A helical minibinder on the strand surface of a cupin domain

The surface that this binder covers, on a cupin domain-containing protein from Bacillales, consists of β-strands bordered by loops. On the target's strands, Val96, Leu105 and Ala107 form a nonpolar patch beside the polar side chains of Arg106, Gln108 and Thr109. Its loops add Thr98 and Asn99 and, near the end of the chain, Phe155 and Pro157.Target sequence: MNLERLEQAFGSLVSPTPAQLRHALVSLSPCMEQLGPYIPEPLNLPYGRKVLFSTPHVEVVLIHLPTEQESIPHNHGDSFGWELVVSGTLTNMIYVQTNNENEVLRAQTTHVSTGEYYFVEPGEIHAIRNNGQSPVVSINVYSPPLRNCRQYCPFEPTT

Starting binder, 87 residues: GEEEIAREHRRLRLKAFKKLRAVINNPVGSPKFERARRRFIAALEFVARKFPERAAQYERAIAMVRAYDGKDYRGQVNGLIDALDAI

Folding the sequences together gives this model.
């Protein structure tokens, strides 16, 4: 995976549709074994995150989610996207808001295996978790580039 | 195919799940609560009719909605979440 491949896949996209963005992401499939040197280690988050490529219209992010780690429930602002699992099995949890604007209920859990991808709807609230035995690596693409993402408090049982 | 059917089921289940918000946002026993509970059950019954191989799982969830009294609010809500997520 190098800058020329990312430029070829995404560089000419202008306000792409979901189908166009997915097609560009899938075109990277031959290069996925070249990701090893770029896989980010966690630093300030429970997972590693590296922006591989960005234009005014798209943002390409590499995620490394170690075993037993989980993100906080969050949205992606007004952006839509695709998240392709390159290695491992990702647990994706979709949330809905309660009457408390900061509190969310876990509404649906799905599992995304290596080679599979899922669509990120604008405004969707989700979290990712690694319940598996090996690290999860994913390539995530968004349009427009991410901004104004919000975090939420998951509804938790009291002790 | 079967993958398309599963995707459609997950979509409709999520749509029905969103009605839980109206149930938990109203005082138990109020007219608004009883209406919200009835509408939530109707939505679950609709999905169950559309996917009859899952009807037993939906009947279990429906029974939990009928029994919901808010006395163990967090336990009952998390139980419903887990039951619906398992379908």
């Amino acid at each position: 995976m190098n800058l020329e491949r990312l430029e070829q896949a995404f560089g000419s996209l202008v306000s792409p549709t979901p189908a166009q963005l997915r097609h560009a992401l899938v075109s990277l499939s031959p290069c996925m074994e070249q990701l090893g040197p770029y896989i980010p280690e966690p630093l300030n988050l429970p997972y590693g995150r590296k922006v591989l490529f960005s234009t005014p219209h798209v943002e390409v992010v590499l995620i490394h989610l170690p075993t037993e780690q989980e993100s906080i429930p969050h949205n992606h602002g007004d952006s839509f996207g695709w998240e392709l699992v390159v290695s491992g099995t990702l647990t994706n949890m979709i949330y809905v808001q309660t009457n408390n604007e900061n509190e969310v209920l876990r509404a649906q859990t799905t599992h995304v295996s290596t080679g599979e991808y899922y669509f990120v709807e604008p405004g969707e609230i989700h979290a990712i978790r690694n319940n598996g035995q090996s690290p999860v690596v994913s390539i995530n693409v968004y349009s427009p580039p991410l901004r104004n993402c919000r975090q939420y408090c998951p509804f938790e049982p009291t002790t | 195919g079967e993958e398309e059917i599963a995707r459609e089921h997950r979509r409709l289940r999520l749509k029905a799940f969103k009605k839980l918000r109206a149930v938990i946002n109203n005082p138990v026993g109020s007219p608004k609560f009883e209406r919200a509970r009835r509408r939530f059950i109707a939505a679950l019954e609709f999905v169950a009719r559309k996917f009859p191989e899952r009807a037993a799982q939906y009947e279990r969830a429906i029974a939990m909605v009928r029994a919901y009294d808010g006395k163990d609010y967090r336990g009952q809500v998390n139980g419903l979440i887990d039951a619906l997520d398992a379908i």

The binder begins with two helices against this surface. Helix 1 lays Phe17, Lys18 and Leu20 over the nonpolar patch, while helix 4 rests on the target's Phe155 and pairs its own Asp82 and Asp85 with the target's Arg106. All structures and effects on binding described here are predicted by computer, and none is measured in a laboratory. Each mutant is made from the best design so far and compared with it.

The mutation Y73F removes the hydroxyl from a helix 4 tyrosine that rests on the target's Phe155. Computed binding goes down sharply. The mutant has no reliable placement on the target, so the hydroxyl appears to matter, although the ring's contact does not explain why.

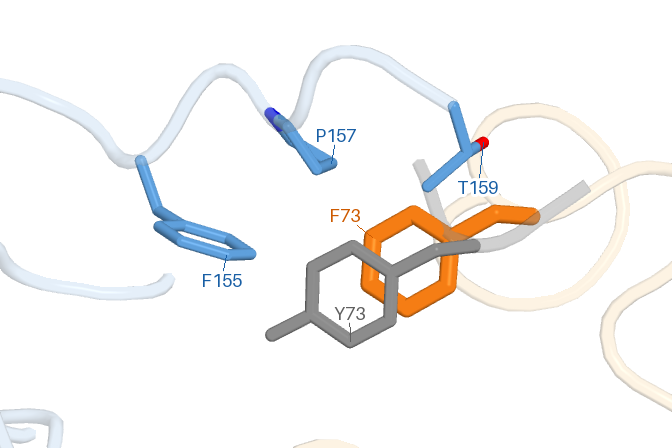
Y73F beside the target's Phe155, Pro157 and Thr159, with the old side chain in gray, the new one in orange and target residues in blue. Here and below, any dashes link polar atoms that lie close in one sampled model; some don't hold up in repeat predictions, and the text doesn't count them.

In helix 1, I24Y puts a tyrosine where isoleucine only grazes the target's Leu105. This mutant scores far below the starting design. Its bound arrangement is uncertain, and one possibility is that the long aromatic side chain lacks room.

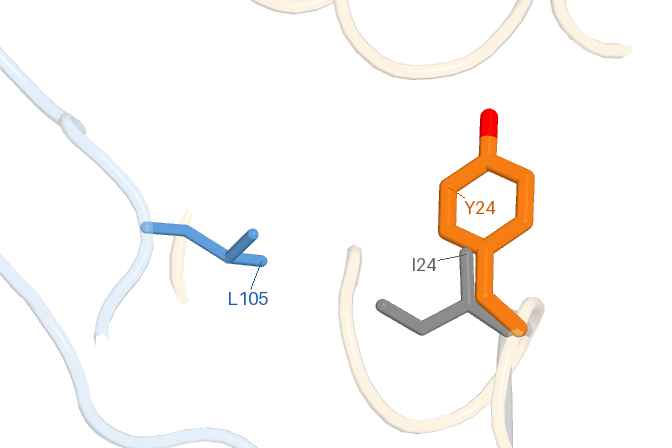
I24Y laid onto the earlier design's pose, next to the target's Leu105.

R21I exchanges a helix 1 arginine, which leans on the target's Thr98, for isoleucine. Computed binding goes up by a large margin, and the mutation is carried forward. Ile21 keeps that contact and adds the target's Val96 and Leu105, while the binder's Arg10 and Arg13 now reach the target's Gln108. A branched hydrocarbon probably suits the nonpolar patch better than a flexible, charged side chain.

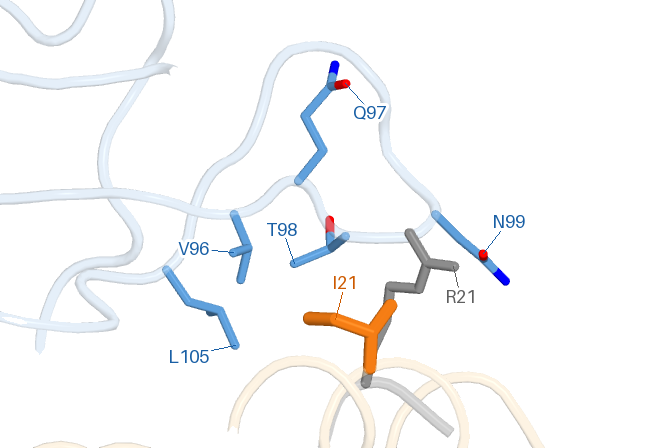
R21I with the target's Val96, Thr98 and Leu105.

The binder's Phe17 spans the target's Val96, Leu105 and Ala107, and F17V shortens it to valine. Computed binding is about unchanged, so phenylalanine stays. Val17 touches only Ala107 of the three. The binder's Arg7 and Arg10 gain salt bridges to the target's Glu121 and Glu124, while contacts with the target's Asn99 and Phe155 are lost, and these changes may cancel.

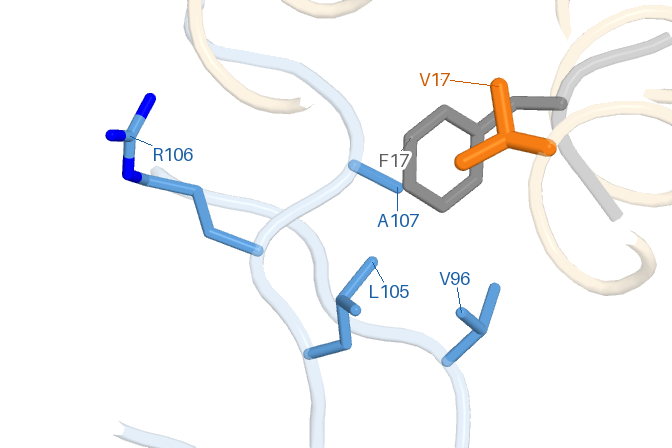
F17V facing the target's Val96, Leu105 and Ala107.

R13H places histidine at a helix 1 position where arginine lies against the target's Gln108 and hydrogen-bonds to it. The mutant scores above the best design so far and replaces it, carrying both R21I and R13H. His13 still touches Gln108 and forms a hydrogen bond to the backbone of the target's Ala107. The binder also shifts, bringing its Glu3 to the target's Arg22 and Trp82, and its Arg7 onto the target's Phe119. A shorter side chain tied to the strand backbone may seat the helix so that its first turns engage more fully.

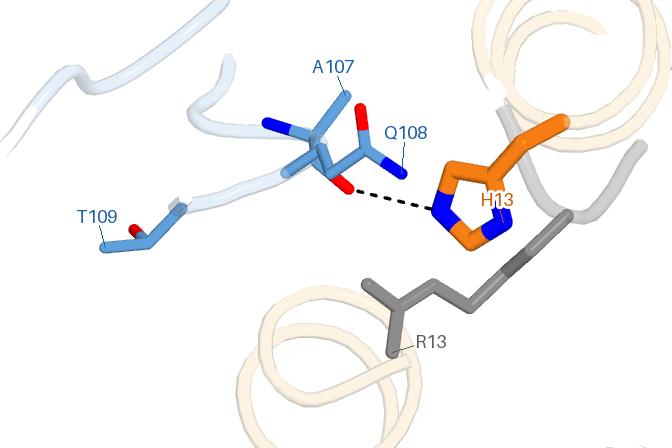
R13H alongside the target's Ala107, Gln108 and Thr109.

In this pose the binder's Lys18 has no lasting contact with the target, and K18S turns it into serine. Computed binding goes down steeply. Ser18 touches the target's Phe119 and hydrogen-bonds to its Glu121, but the binder's Glu3 and Ile21 lose their contacts with the target's Trp82 and Thr98. Serine favors helices less than lysine does, which could disturb how helix 1 lies.

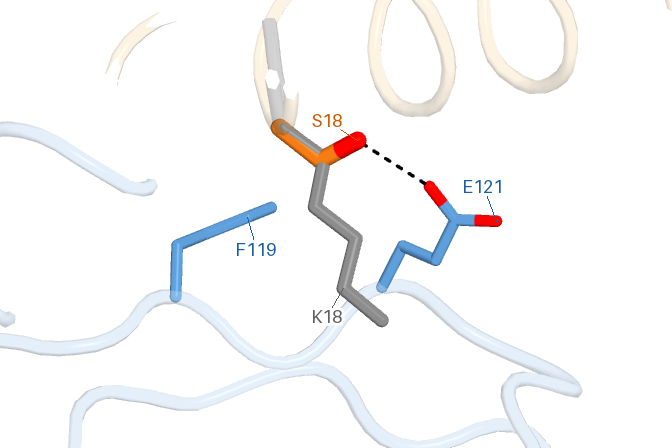
K18S near the target's Phe119 and Glu121, with the old binder laid onto the new pose.

H13S substitutes serine for the histidine that bonds to the target's Ala107 backbone and rests on its Gln108. The result scores below the best design so far. Ser13 hydrogen-bonds to Gln108 instead, and the binder's Phe17 leaves the target's Val96 and Leu105. The new bond seems an incomplete substitute for the ring and its hold on the backbone.

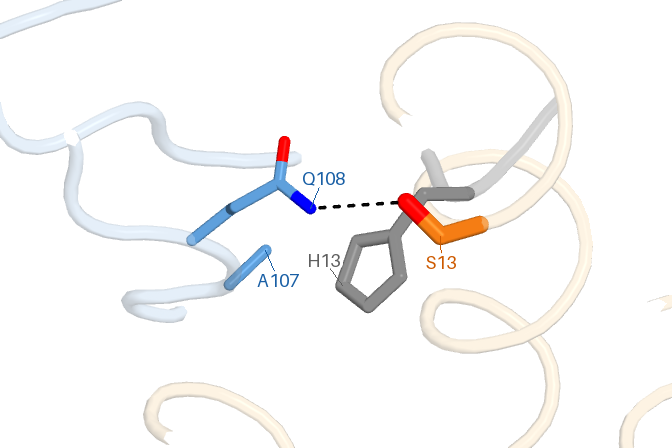
H13S with the target's Ala107 and Gln108.

R10W introduces tryptophan in helix 1. The arginine it replaces lies on the target's Ile94 and Tyr118, hydrogen-bonds to that tyrosine and the Phe119 backbone, and forms salt bridges with the target's Glu121 and Glu124. Computed binding goes down a long way. Trp10 touches only the target's Gln108, and the binder shifts, pulling its Glu3 and Arg7 from their packing sites. An uncharged indole probably cannot sustain the polar network around a guanidinium group.

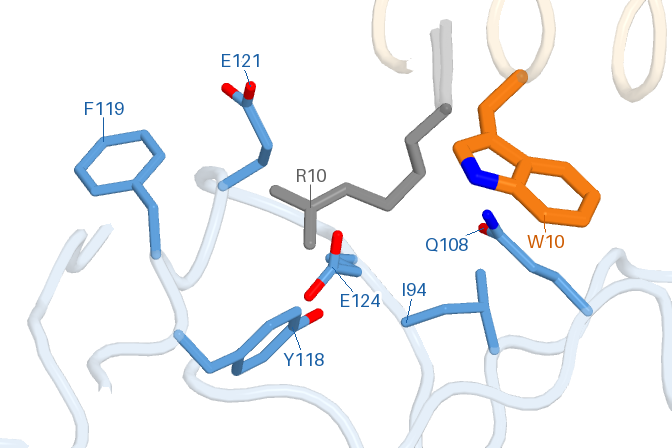
R10W among the target's Ile94, Gln108, Tyr118, Phe119, Glu121 and Glu124.

Asp85 in helix 4 forms a salt bridge with the target's Arg106 and hydrogen bonds with its Thr109, and D85E lengthens it by one carbon. The mutant scores about level with the best design so far and is not kept. Glu85 retains the salt bridge and adds contact with the target's Ala107, but loses the side-chain bond to the Thr109 backbone. Either acid appears to serve.

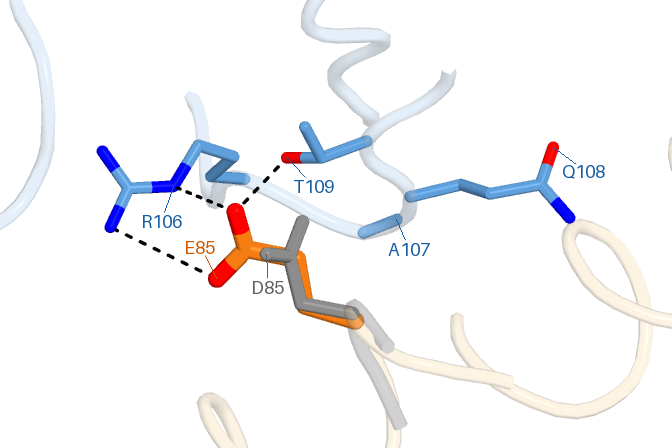
D85E against the target's strand from Arg106 to Thr109.

R7K swaps one positive residue for another in helix 1, where arginine lies on the target's Phe119 and pairs with its Glu121. Computed binding goes down. Lys7 keeps the aromatic contact but not the salt bridge, and the binder's Glu3 leaves the target's Trp82. Arginine's longer reach and broad tip may be needed to engage both partners.

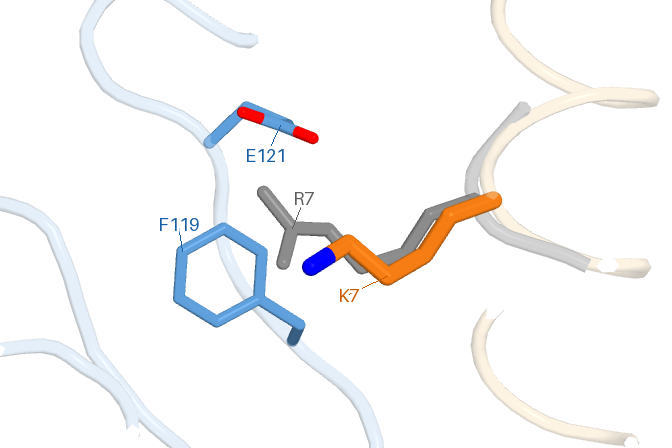
R7K beside the target's Phe119 and Glu121.

With R10L, leucine replaces the arginine that links the target's Ile94, Tyr118, Phe119, Glu121 and Glu124. This mutant scores far below the best design so far, and no dependable complex is predicted. Together with the tryptophan mutant, it suggests that nonpolar bulk cannot stand in for charge and hydrogen bonding here.

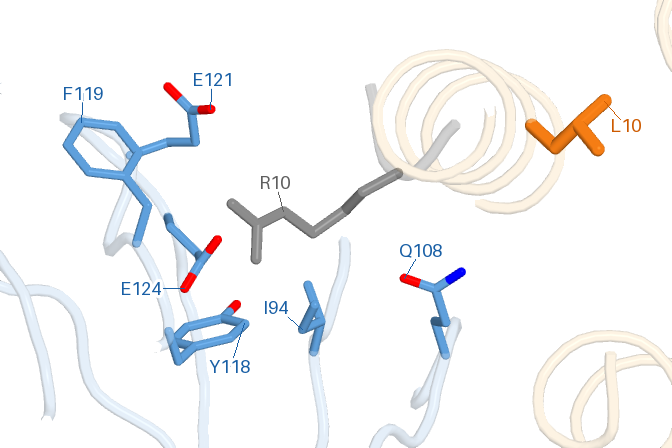
R10L laid onto the earlier design's pose, with the target's Ile94, Tyr118, Glu121 and Glu124.

H13L puts a nonpolar side chain of similar size in place of the histidine on the target's Ala107 and Gln108. Computed binding goes down markedly. Leu13 merely brushes Gln108, and the binder moves, losing contacts with the target's Arg22, Trp82 and Phe119. Of the residues tried at this position, only histidine bonds to the Ala107 backbone, which is the likely source of its advantage.

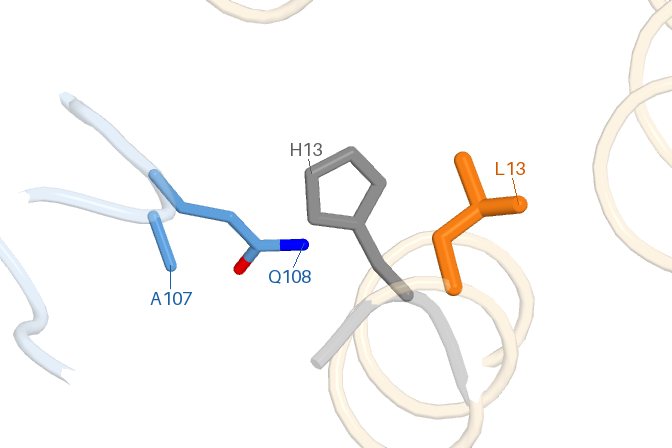
H13L next to the target's Ala107 and Gln108.

R74E reverses the charge of a helix 4 residue that just skims the target's Pro157, Thr158 and Thr159. The mutant scores far below the best design so far. The binder adopts a different pose, in which Glu74 has no persistent partner. Charge may play a part, but the arginine's light contacts do not account for so large an effect.

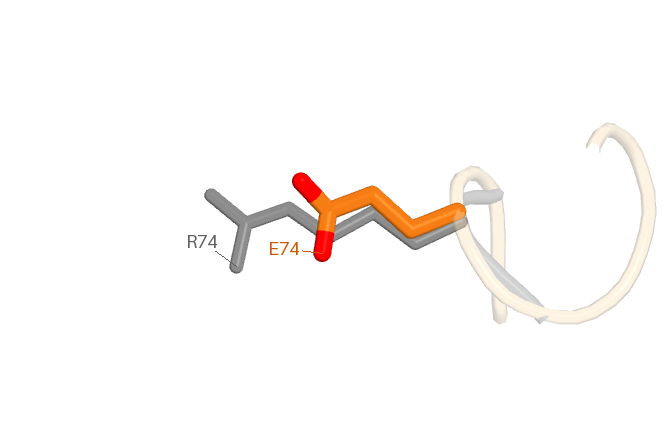
R74E with the old binder laid onto the new pose and no target residue close enough to draw.

Leu14 of helix 1 sits on the target's Ile94 and Val96, and L14F enlarges it to phenylalanine. Computed binding goes down greatly. The ring keeps both contacts and adds the target's Ala107 and Gln108, but the binder's His13 loses its backbone hydrogen bond and its Arg10 no longer lies on the target's Tyr118. The extra bulk seems to displace more valuable neighboring interactions.

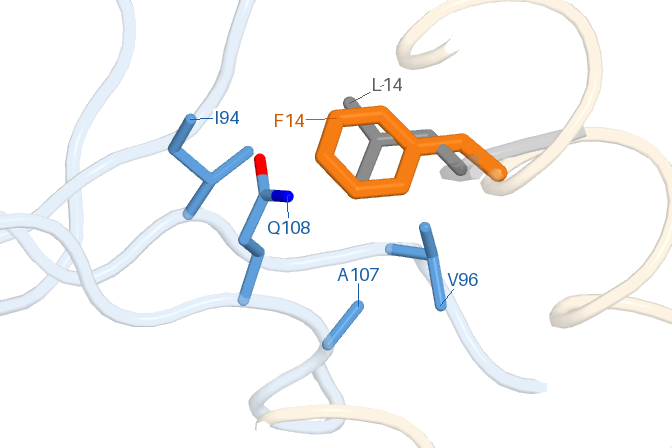
L14F with the target's Ile94, Val96, Ala107 and Gln108.

V77W brings tryptophan to a helix 4 position where valine touches the target's Pro157. It scores below the best design so far. Trp77 reaches the target's Leu105 and Phe155 as well as the proline, so the contacts leave the decline unexplained, though fitting the large ring may involve strain.

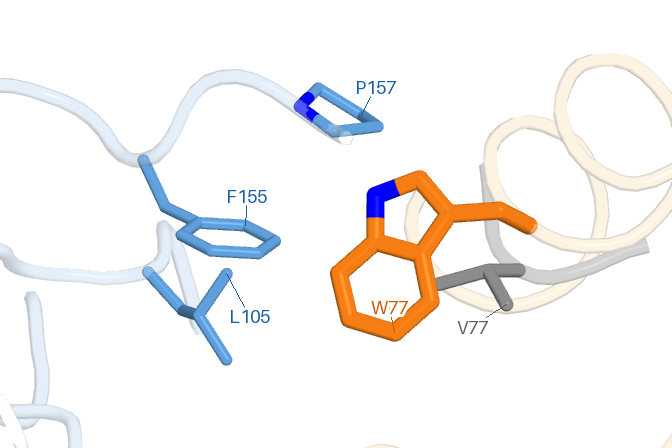
V77W near the target's Leu105, Phe155 and Pro157.

N25Q extends a helix 1 amide that makes only glancing contact with the target's Asn99. Computed binding holds roughly steady, and asparagine is retained. Gln25 hydrogen-bonds to Asn99, but such a bond at the edge of an interface may offer little over bonding to water.

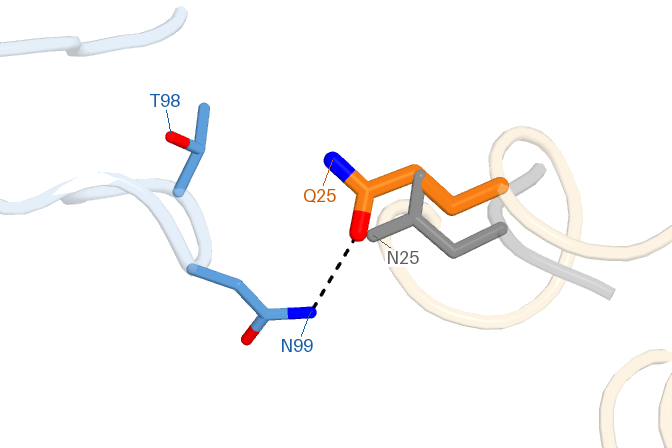
N25Q by the target's Thr98 and Asn99.

R74Y sets a neutral aromatic residue in place of the arginine that skims the target's Pro157, Thr158 and Thr159. Computed binding goes down heavily, and the binder cannot be placed with confidence. Since glutamate and tyrosine both remove a positive charge, that charge may help orient or stabilize the binder, although no contact in this pose shows how.

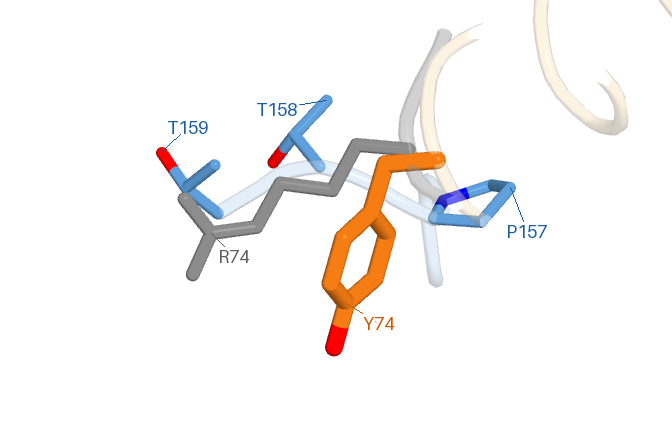
R74Y with the target's Pro157, Thr158 and Thr159.

F17V is now made in the design carrying His13, again removing a ring that covers the target's Val96, Leu105 and Ala107. The mutant scores above the best design so far and is kept. Val17 touches only Ala107, while the binder's Ile24 gains the target's Phe155, and the binder's Ile81 gains both Phe155 and Leu105. In the shifted pose, a smaller residue may let these isoleucines settle onto the target. The same contacts appear with H13S, which suggests that they cannot make up for losing the histidine.

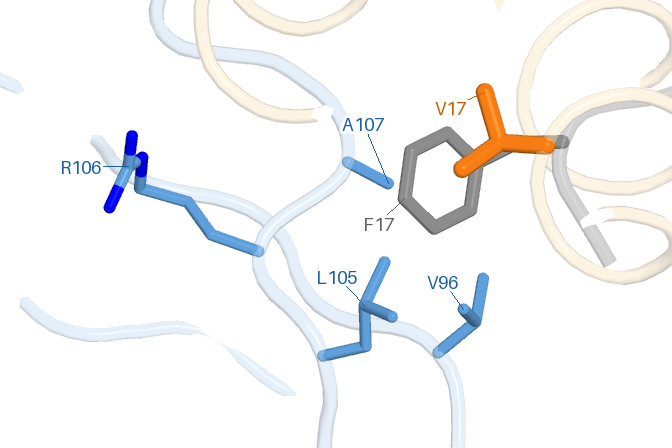
F17V in the His13 design, with the target's Val96, Leu105 and Ala107.

The best design overall carries R13H, F17V and R21I. Its computed binding is far above that of the starting design, and its interface is predicted with confidence.

Final binder: GEEEIAREHRRLHLKAVKKLIAVINNPVGSPKFERARRRFIAALEFVARKFPERAAQYERAIAMVRAYDGKDYRGQVNGLIDALDAI

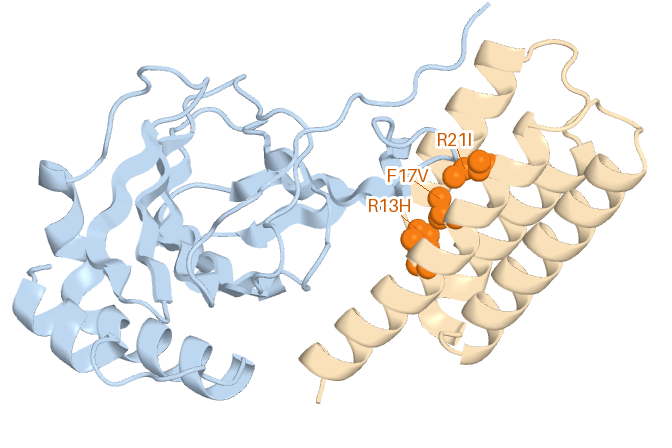
The whole final complex, with the target in pale blue, the binder in pale orange and the side chains that differ from the start as orange spheres.

Against this target, the predictions favor modest aliphatic side chains along the middle of helix 1: Leu14 on the target's Ile94 and Val96, Val17 on its Ala107, and Ile21 on its Thr98. They prefer histidine at binder position 13, bonded to the target's Ala107 backbone, and valine shows an advantage at position 17 only once that histidine is present. Earlier in the helix they favor Arg7, which meets the target's Phe119 and Glu121, and Arg10, which in the final complex lies on the target's Ile94 and Tyr118 and hydrogen-bonds to its Gln108.

On helix 4, the favored design pairs Asp82 and Asp85 with the target's Arg106, and glutamate does about as well at position 85. Its Ile81 covers the target's Leu105 and Phe155, and its Tyr73, Arg74 and Val77 gather around the target's Pro157. The predictions disfavor the aromatic replacements tried at binder positions 14, 24 and 77, serine at position 18, removal of the Tyr73 hydroxyl, and replacement of the arginines at positions 7, 10 and 74. Overall, they favor side chains that let their neighbors stay seated over those that simply touch more of the target.